Designing a minibinder against Sporichthya shikimate kinase

The target is shikimate kinase from Sporichthya: MERIALLGLMGSGKTTVGERLALRLGWTYRDNDGELLARFGASAAQLKDRNGLDALHAAEAAVLLDLLNSEERSVLTAAASTVESLTCRRVLAERAFVVWLRADARTLAARATEGSGRPWNDDVEAQLRTQVEYRYPLLEQLADLTVDTTDLDGERVAEQIAEAVSSPVVSSPAGVPAAAGPRRGRPARHAG

The starting binder: MDDRKEKLEKFKFYFLVEFYLFKFDYKSGFPPGDFDEESLKSLLKTFKFFKTFSEDDRKEFLDEFKEKYPGDDSEVAKFFLDFFLNN

Co-folded model of the target and the binder:
């Protein structure tokens, strides 16, 4: 296995786990937000404000696909929106060991608001519950490993992942053909 | 605020999304000219946006883009520009 992709909603601990896991393996760490900034010269918030949410999701998908086509051994984080892209899911399944860092919406909301410095509000939890409804079935089908992070110790989670990927048979997707042909849908990126 | 600068930054975003999607196909061994209909529409829309800039702004942008991708990625950037500019 040459690549580990960490998926999960905002507040799932992707950055903490990803940094610790990359250090344990001696691999490069690629943070989605940092890679977005490096490529587009703008943060996710700036891109959303300037170009809209659909455009942000297109950029996040483009970043993920670029990272998945690297020859580098890496631990990467994927933006949560990318799981909704059929192309991203197919390429993730073909080119990475996918780890889902799962937590319930209430736990995610508490972590997300604490990290932002904003007080808790029910709108954040409600938004995350909506994302859980849409995204968790997709994550469950995509993930090679699911780790519950409700009582997250980032080092313990990283250790568990490192052990799972060291097994000689864990990372082999059975019967997956060579990369699909060139005619694939792209995320929407222009208004109208 | 400078409307020209804001417009250029908006264009750069769309152009870079198109470039990274093209790079993915190229590096994956897919023929870069074999786009589906929706991808071709998006590329054409971005090209039409590019043509709304002055010749000087277009040249400056293209020179800046070429300088950003030396080495191994320069071949991909060259193929992308040839394909993009011939729409």
């Amino acid at each position: 296995m040459e690549r580990i992709a960490l998926l999960g909603l905002m507040g799932s601990g992707k950055t903490t786990v990803g940094e610790r896991l990359a250090l344990r393996l001696g691999w490069t760490y690629r943070d989605n937000d940092g890679e977005l900034l490096a490529r587009f010269g703008a943060s996710a918030a700036q891109l959303k404000d300037r170009n809209g949410l659909d455009a942000l999701h297109a950029a996040e998908a483009a970043v993920l696909l670029d990272l998945l086509n690297s020859e580098e051994r890496s631990v990467l984080t994927a933006a949560a929106s990318t799981v909704e892209s059929l192309t991203c899911r197919r390429v993730l399944a073909e080119r990475a060991f996918v780890v889902w860092l799962r937590a319930d919406a209430r736990t995610l909301a508490a972590r997300a608001t604490e990290g932002s410095g904003r007080p808790w509000n029910d709108d954040v939890e409600a938004q995350l519950r909506t994302q859980v409804e849409y995204r968790y079935p997709l994550l469950e089908q995509l993930a090679d490993l699911t780790v519950d992070t409700t009582d997250l110790d980032g080092e313990r989670v990283a250790e568990q992942i490192a052990e799972a990927v060291s097994s000689p048979v864990v990372s082999s997707p059975a019967g997956v053909p060579a990369a699909a042909g060139p005619r694939r849908g792209r995320p929407a990126r222009h208004a109208g | 605020m400078d409307d020209r600068k804001e417009k250029l930054e908006k264009f750069k975003f769309y152009f870079l999304v198109e470039f990274y999607l093209f790079k993915f196909d190229y590096k994956s061994g897919f023929p870069p000219g074999d786009f589906d209909e929706e991808s071709l529409k998006s590329l054409l829309k971005t090209f039409k946006f590019f043509k709304t800039f002055s010749e000087d702004d277009r040249k400056e942008f293209l020179d800046e883009f070429k300088e950003k991708y030396p080495g191994d990625d320069s071949e991909v950037a060259k193929f992308f520009l040839d394909f993009f500019l011939n729409n």

Every structure and effect on binding described here is a computed estimate, not a measurement.

1. If you mutate Glu9 to Tyr, Leu21 to Gln and Lys23 to Arg in the binder's first helix, predicted binding goes down. In the starting design, Glu9 grazes target Arg50, Leu21 rests against target Ala62 and Arg186, and Lys23 forms a salt bridge with target Asp66. The variant cannot be placed reliably. Polar glutamine may suit the surface at target Ala62 poorly, but the mutations cannot be judged separately. The starting design remains the parent, the best design so far.

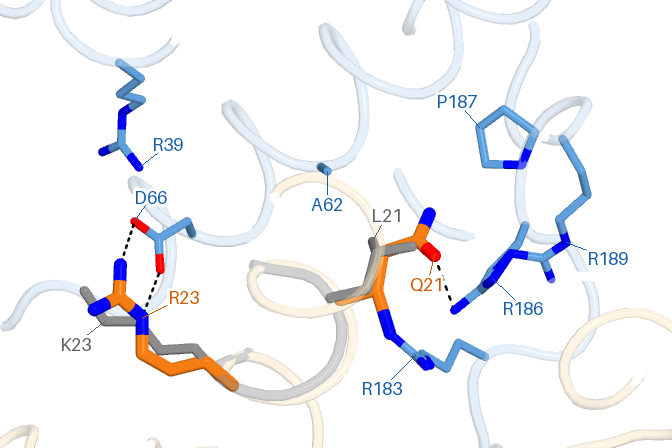
Leu21 to Gln and Lys23 to Arg near target Ala62, Asp66 and Arg186, with old side chains gray, new ones orange and target residues blue. These views use one predicted model apiece and draw its polar contacts as dashes; a bond that most other predictions lack is treated as absent in the text.

2. Under Glu18 to Pro, Ser28 to Asp, Pro31 to Asp and Lys68 to Ser, the binder's modelled affinity moves sharply downward. In the parent, Glu18 pairs with target Arg186 and Arg189, and Ser28 hydrogen-bonds to target Arg95; the other positions make little or no contact. No trustworthy pose emerges. Proline lacks the backbone hydrogen that a helix needs, so disruption of the first helix is one plausible cause.

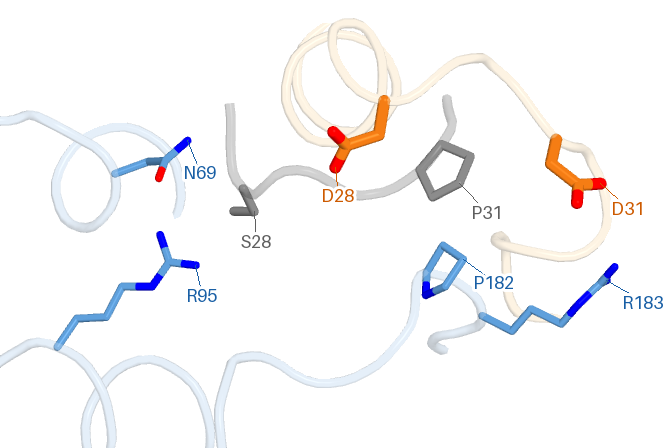
Ser28 to Asp and Pro31 to Asp, laid onto the parent's pose, with target Asn69, Arg95, Pro182 and Arg183.

3. Once Tyr14 to Lys, Asp25 to Tyr and Ser42 to Phe are in the binder, affinity is expected to be higher. The pose shifts: positions 14 and 42 lose their hydrogen bonds to target Arg189, and position 25 trades a salt bridge with target Arg184 for a light touch on target Thr87. Salt bridges from binder Glu18 to target Arg186 and binder Asp34 to target Arg183 also go. These links to the target's arginine-rich tail therefore seem dispensable, though the contacts do not explain the gain. This variant becomes the parent.

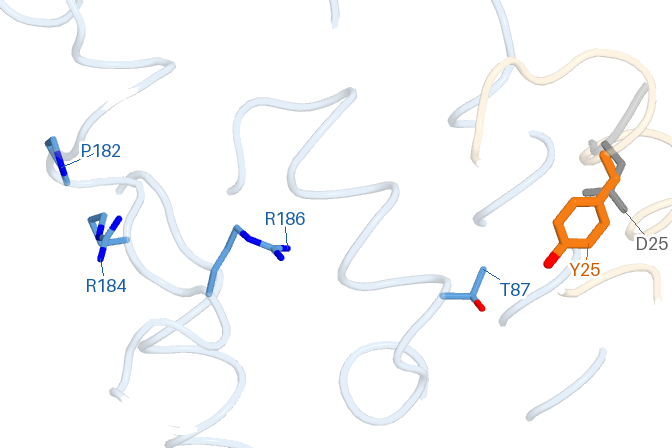
Asp25 to Tyr, with target Thr87, Pro182, Arg184 and Arg186.

4. Val17 to Ile in the binder is likely a wash. Both branched, nonpolar side chains sit against target Phe40, Ala58 and Ala59. Binder Glu9 and Lys10 gain contact with target Arg50, including a salt bridge from Glu9, without evident benefit. The parent keeps valine.

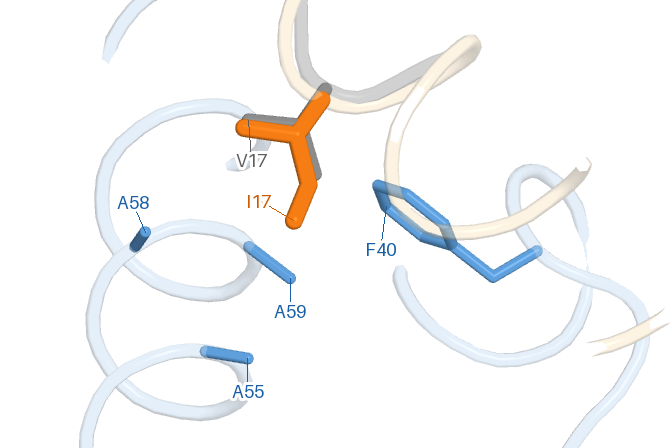
Val17 to Ile, with target Phe40, Ala55, Ala58 and Ala59.

5. Summary for binder Tyr20 to Ala: a large predicted setback. The tyrosine, on the first helix, lies against target Arg39, and without it the binder has no dependable placement. An aromatic ring offers arginine a broad surface that a methyl group probably cannot replace.

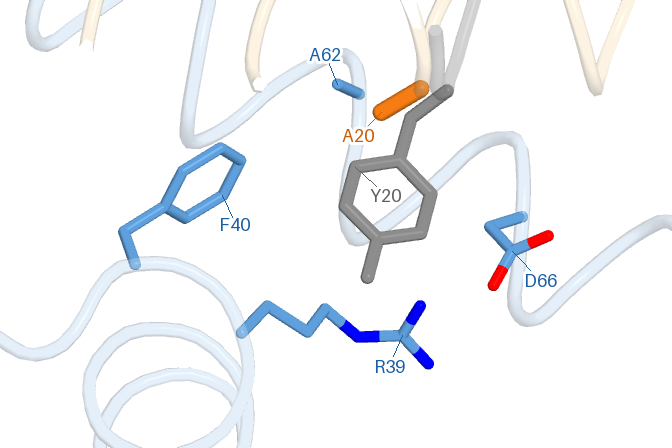
Tyr20 to Ala, with target Arg39, Phe40, Ala62 and Asp66.

6. If you mutate binder Phe13 to Val, computed binding goes up. Valine keeps the contacts with target Phe40, Leu47 and Asn51 but no longer reaches target Ala55 and Ala59. Meanwhile binder Tyr20 gains target Phe40, and binder Leu21 leaves target Ala62. The smaller side chain may let the first helix settle more comfortably. Val13 is carried forward.

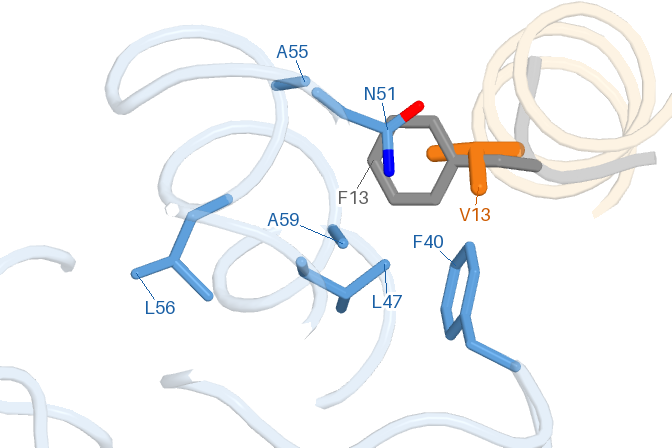
Phe13 to Val, with target Phe40, Leu47, Asn51, Ala55 and Ala59.

7. Under Val17 to Ile, the new parent's predicted affinity hardly moves. Isoleucine meets the same target residues as valine, Phe40, Ala58 and Ala59, so its extra carbon appears to fit without finding a new partner. Valine stays.

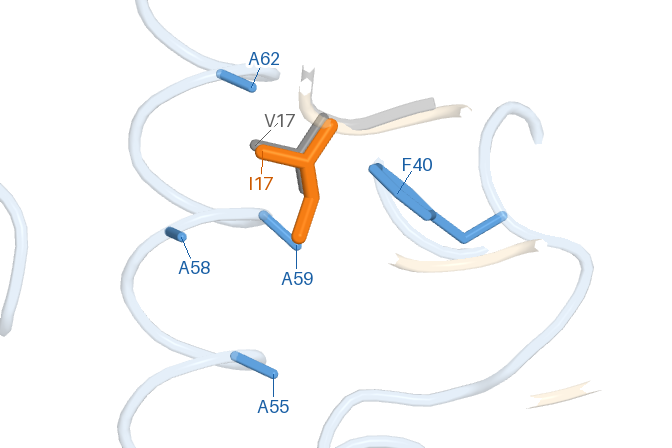
Val17 to Ile beside target Phe40, Ala58, Ala59 and Ala62.

8. Once Ser28 to Asn is in the binder, affinity is expected to be about unchanged. The longer amide keeps the hydrogen bond to target Arg95 and adds one to target Asn69. Polar groups give up bonds to water when they pair, which may cancel the benefit. The mutation is not kept.

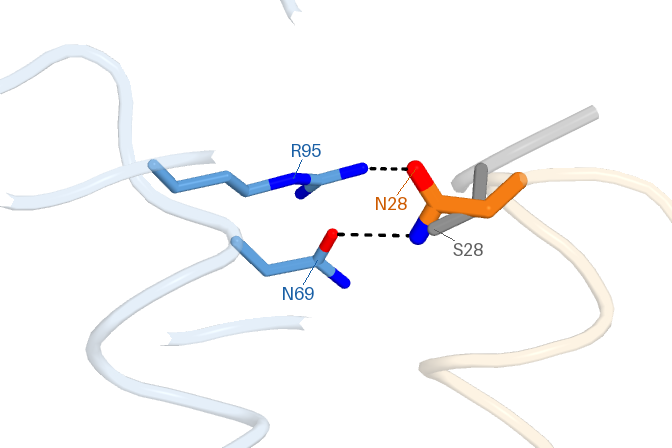
Ser28 to Asn, with target Asn69 and Arg95.

9. Combining Lys10 to Arg, Tyr20 to Phe, Lys23 to Arg and Tyr69 to Ile in the binder is predicted to be a setback. Arg10 hydrogen-bonds to the backbone of target Arg50, while loop position 69 stays out of steady contact. Phe20 retains target Arg39 and Phe40 but loses target Asp66. Arg23 keeps the salt bridge to that aspartate, yet lies near the positive charge of target Arg39. Repulsion or the missing hydroxyl could contribute; neither is isolated. The parent stands.

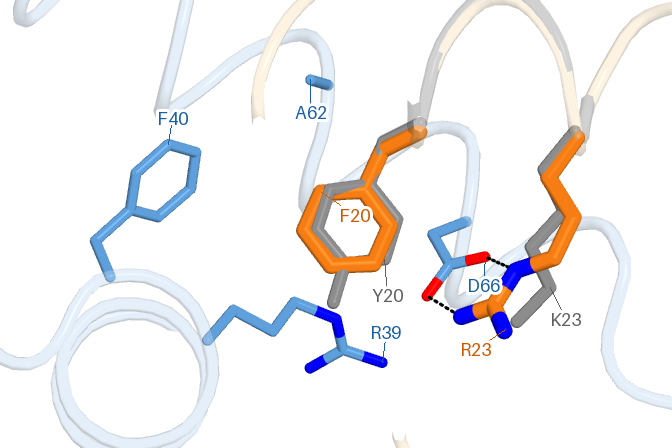
Tyr20 to Phe and Lys23 to Arg, with target Arg39, Phe40 and Asp66.

10. Summary for binder Glu18 to Asn: a predicted improvement. Neither residue holds a steady target contact at this stage, so the effect is presumably indirect. The binder shifts, bringing its Leu21 back against target Ala62, its Phe42 onto target Ala55, and its loop residue Asp36 into a hydrogen bond with target Thr87. Binder Lys23 draws back from target Asp66. Asn18 joins the parent.

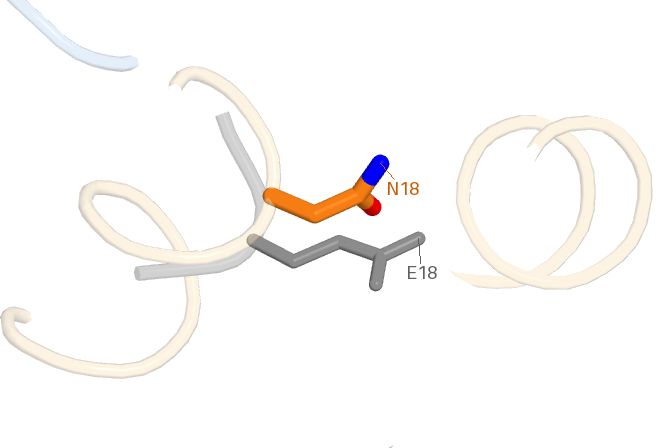
Glu18 to Asn, with no target residue near enough to be drawn.

11. If you mutate binder Val17 to Asp, predicted binding goes down steeply. Valine lies against the nonpolar patch of target Phe40, Ala58 and Ala59, and the variant yields no reliable pose. Burying a carboxylate there would probably strip it of water without supplying a compensating partner.

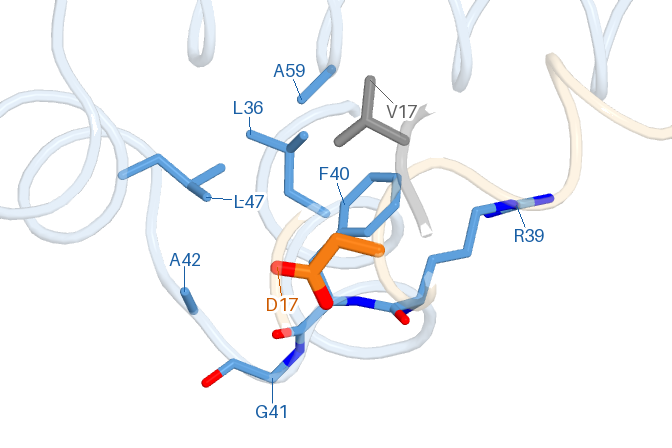
Val17 to Asp, laid onto the parent's pose, with target Arg39, Phe40, Leu47 and Ala59.

12. Under Lys23 to Glu, Tyr25 to Val, Lys27 to Phe and Lys45 to Phe, the binder's computed affinity moves far downward. In a shifted pose, Glu23 pairs with target Arg189 but sits near the like charge of target Asp66, and Phe27 lies along target Gly185, Arg186 and Pro187. Position 25 loses its touch on target Thr87, and position 45 its salt bridge with target Asp54. New contacts with the tail apparently fail to offset the repulsion and losses, and the set is discarded.

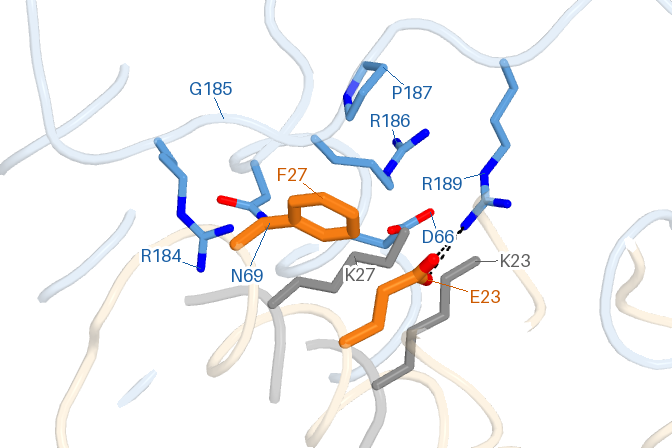
Lys27 to Phe and Lys23 to Glu, with target Asp66, Gly185, Arg186, Pro187 and Arg189.

13. Once Val17 to Ile is in this parent, modelled affinity is much the same. Isoleucine now reaches target Ala55 as well as valine's partners. Binder Tyr25 gains a hydrogen bond to target Thr87, and binder Phe42 meets target Asp54. Added contacts do not guarantee a better prediction, and the parent is unchanged.

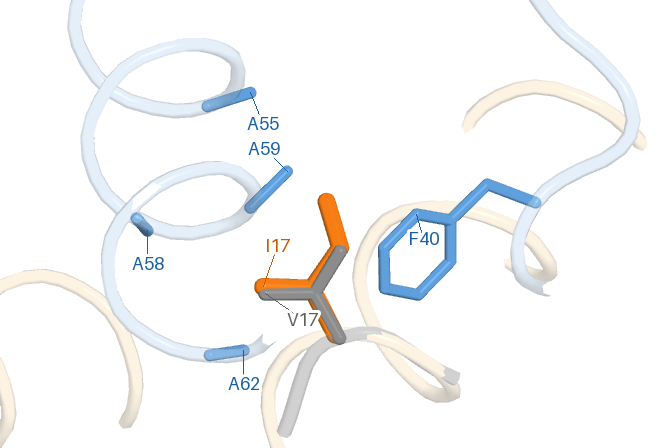
Val17 to Ile among target Phe40, Ala55, Ala58, Ala59 and Ala62.

14. Phe42 to Trp, in the binder's second helix, is likely a setback. Phenylalanine fits against target Ala55 and Ala58, whereas tryptophan only brushes the latter. The salt bridge from binder Lys45 to target Asp54 disappears, although binder Val13 and Lys23 gain contacts. The larger ring may be too bulky to seat on these alanines. Phe42 stays.

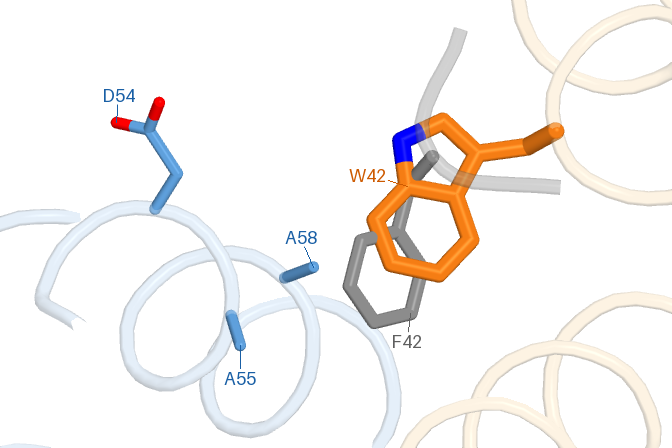
Phe42 to Trp, with target Asp54, Ala55 and Ala58.

15. Summary for binder Val17 to Ile, Ser39 to His, Phe47 to Ile and Asp63 to Lys: a predicted improvement. Ile17 adds target Ala55, His39 skims target Ala61 and Ser85, and binder positions 47 and 63 make no steady target contact before or after. Binder Leu21 extends onto target Ala58 and Ala61, and binder Tyr25 settles against target Thr87. Since Ile17 alone is neutral, the gain probably involves the other mutations or the combination. All are kept.

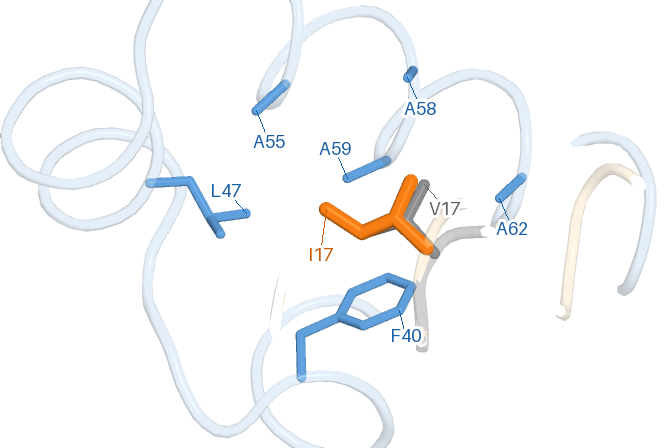
Val17 to Ile, with target Phe40, Leu47, Ala55, Ala58 and Ala59.

Step 15 gives the best design, confidently modelled and predicted to bind far better than the start: MDDRKEKLEKFKVKFLINFYLFKFYYKSGFPPGDFDEEHLKFLLKTIKFFKTFSEDDRKEFLKEFKEKYPGDDSEVAKFFLDFFLNN

It carries Val13, Lys14, Ile17, Asn18, Tyr25, His39, Phe42, Ile47 and Lys63.

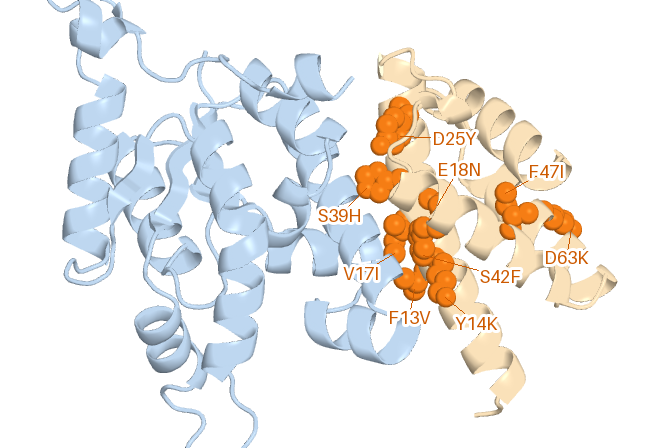
The final complex, with the target pale blue, the binder pale orange and side chains that differ from the start as orange spheres.

The predictions favor a binder that covers the target's helices with well-sized, mostly nonpolar side chains, with no need for the arginine-rich tail. The binder's first helix carries most of the interface. Position 17 wants valine or isoleucine against target Phe40 and the nearby alanines, position 20 favors tyrosine against target Arg39 and Phe40, and position 13 does better with valine than phenylalanine. Binder Leu16, Leu21, Phe24 and Tyr25 extend this face from target Phe40 across Ala62 and Leu65 to Thr87 and Val91, though none is tested alone.

Beyond that helix, binder position 42 favors phenylalanine over tryptophan at target Ala55 and Ala58. The modelled polar anchors are binder Asp36, hydrogen-bonded to target Ser85, Thr87 and the Leu86 backbone, and binder Lys45, paired with target Asp54.

The clearest things to avoid in the binder are aspartate at 17 and alanine at 20. Proline at 18, glutamine at 21, and arginine or glutamate at 23 are also suspect, although each appears only alongside other mutations.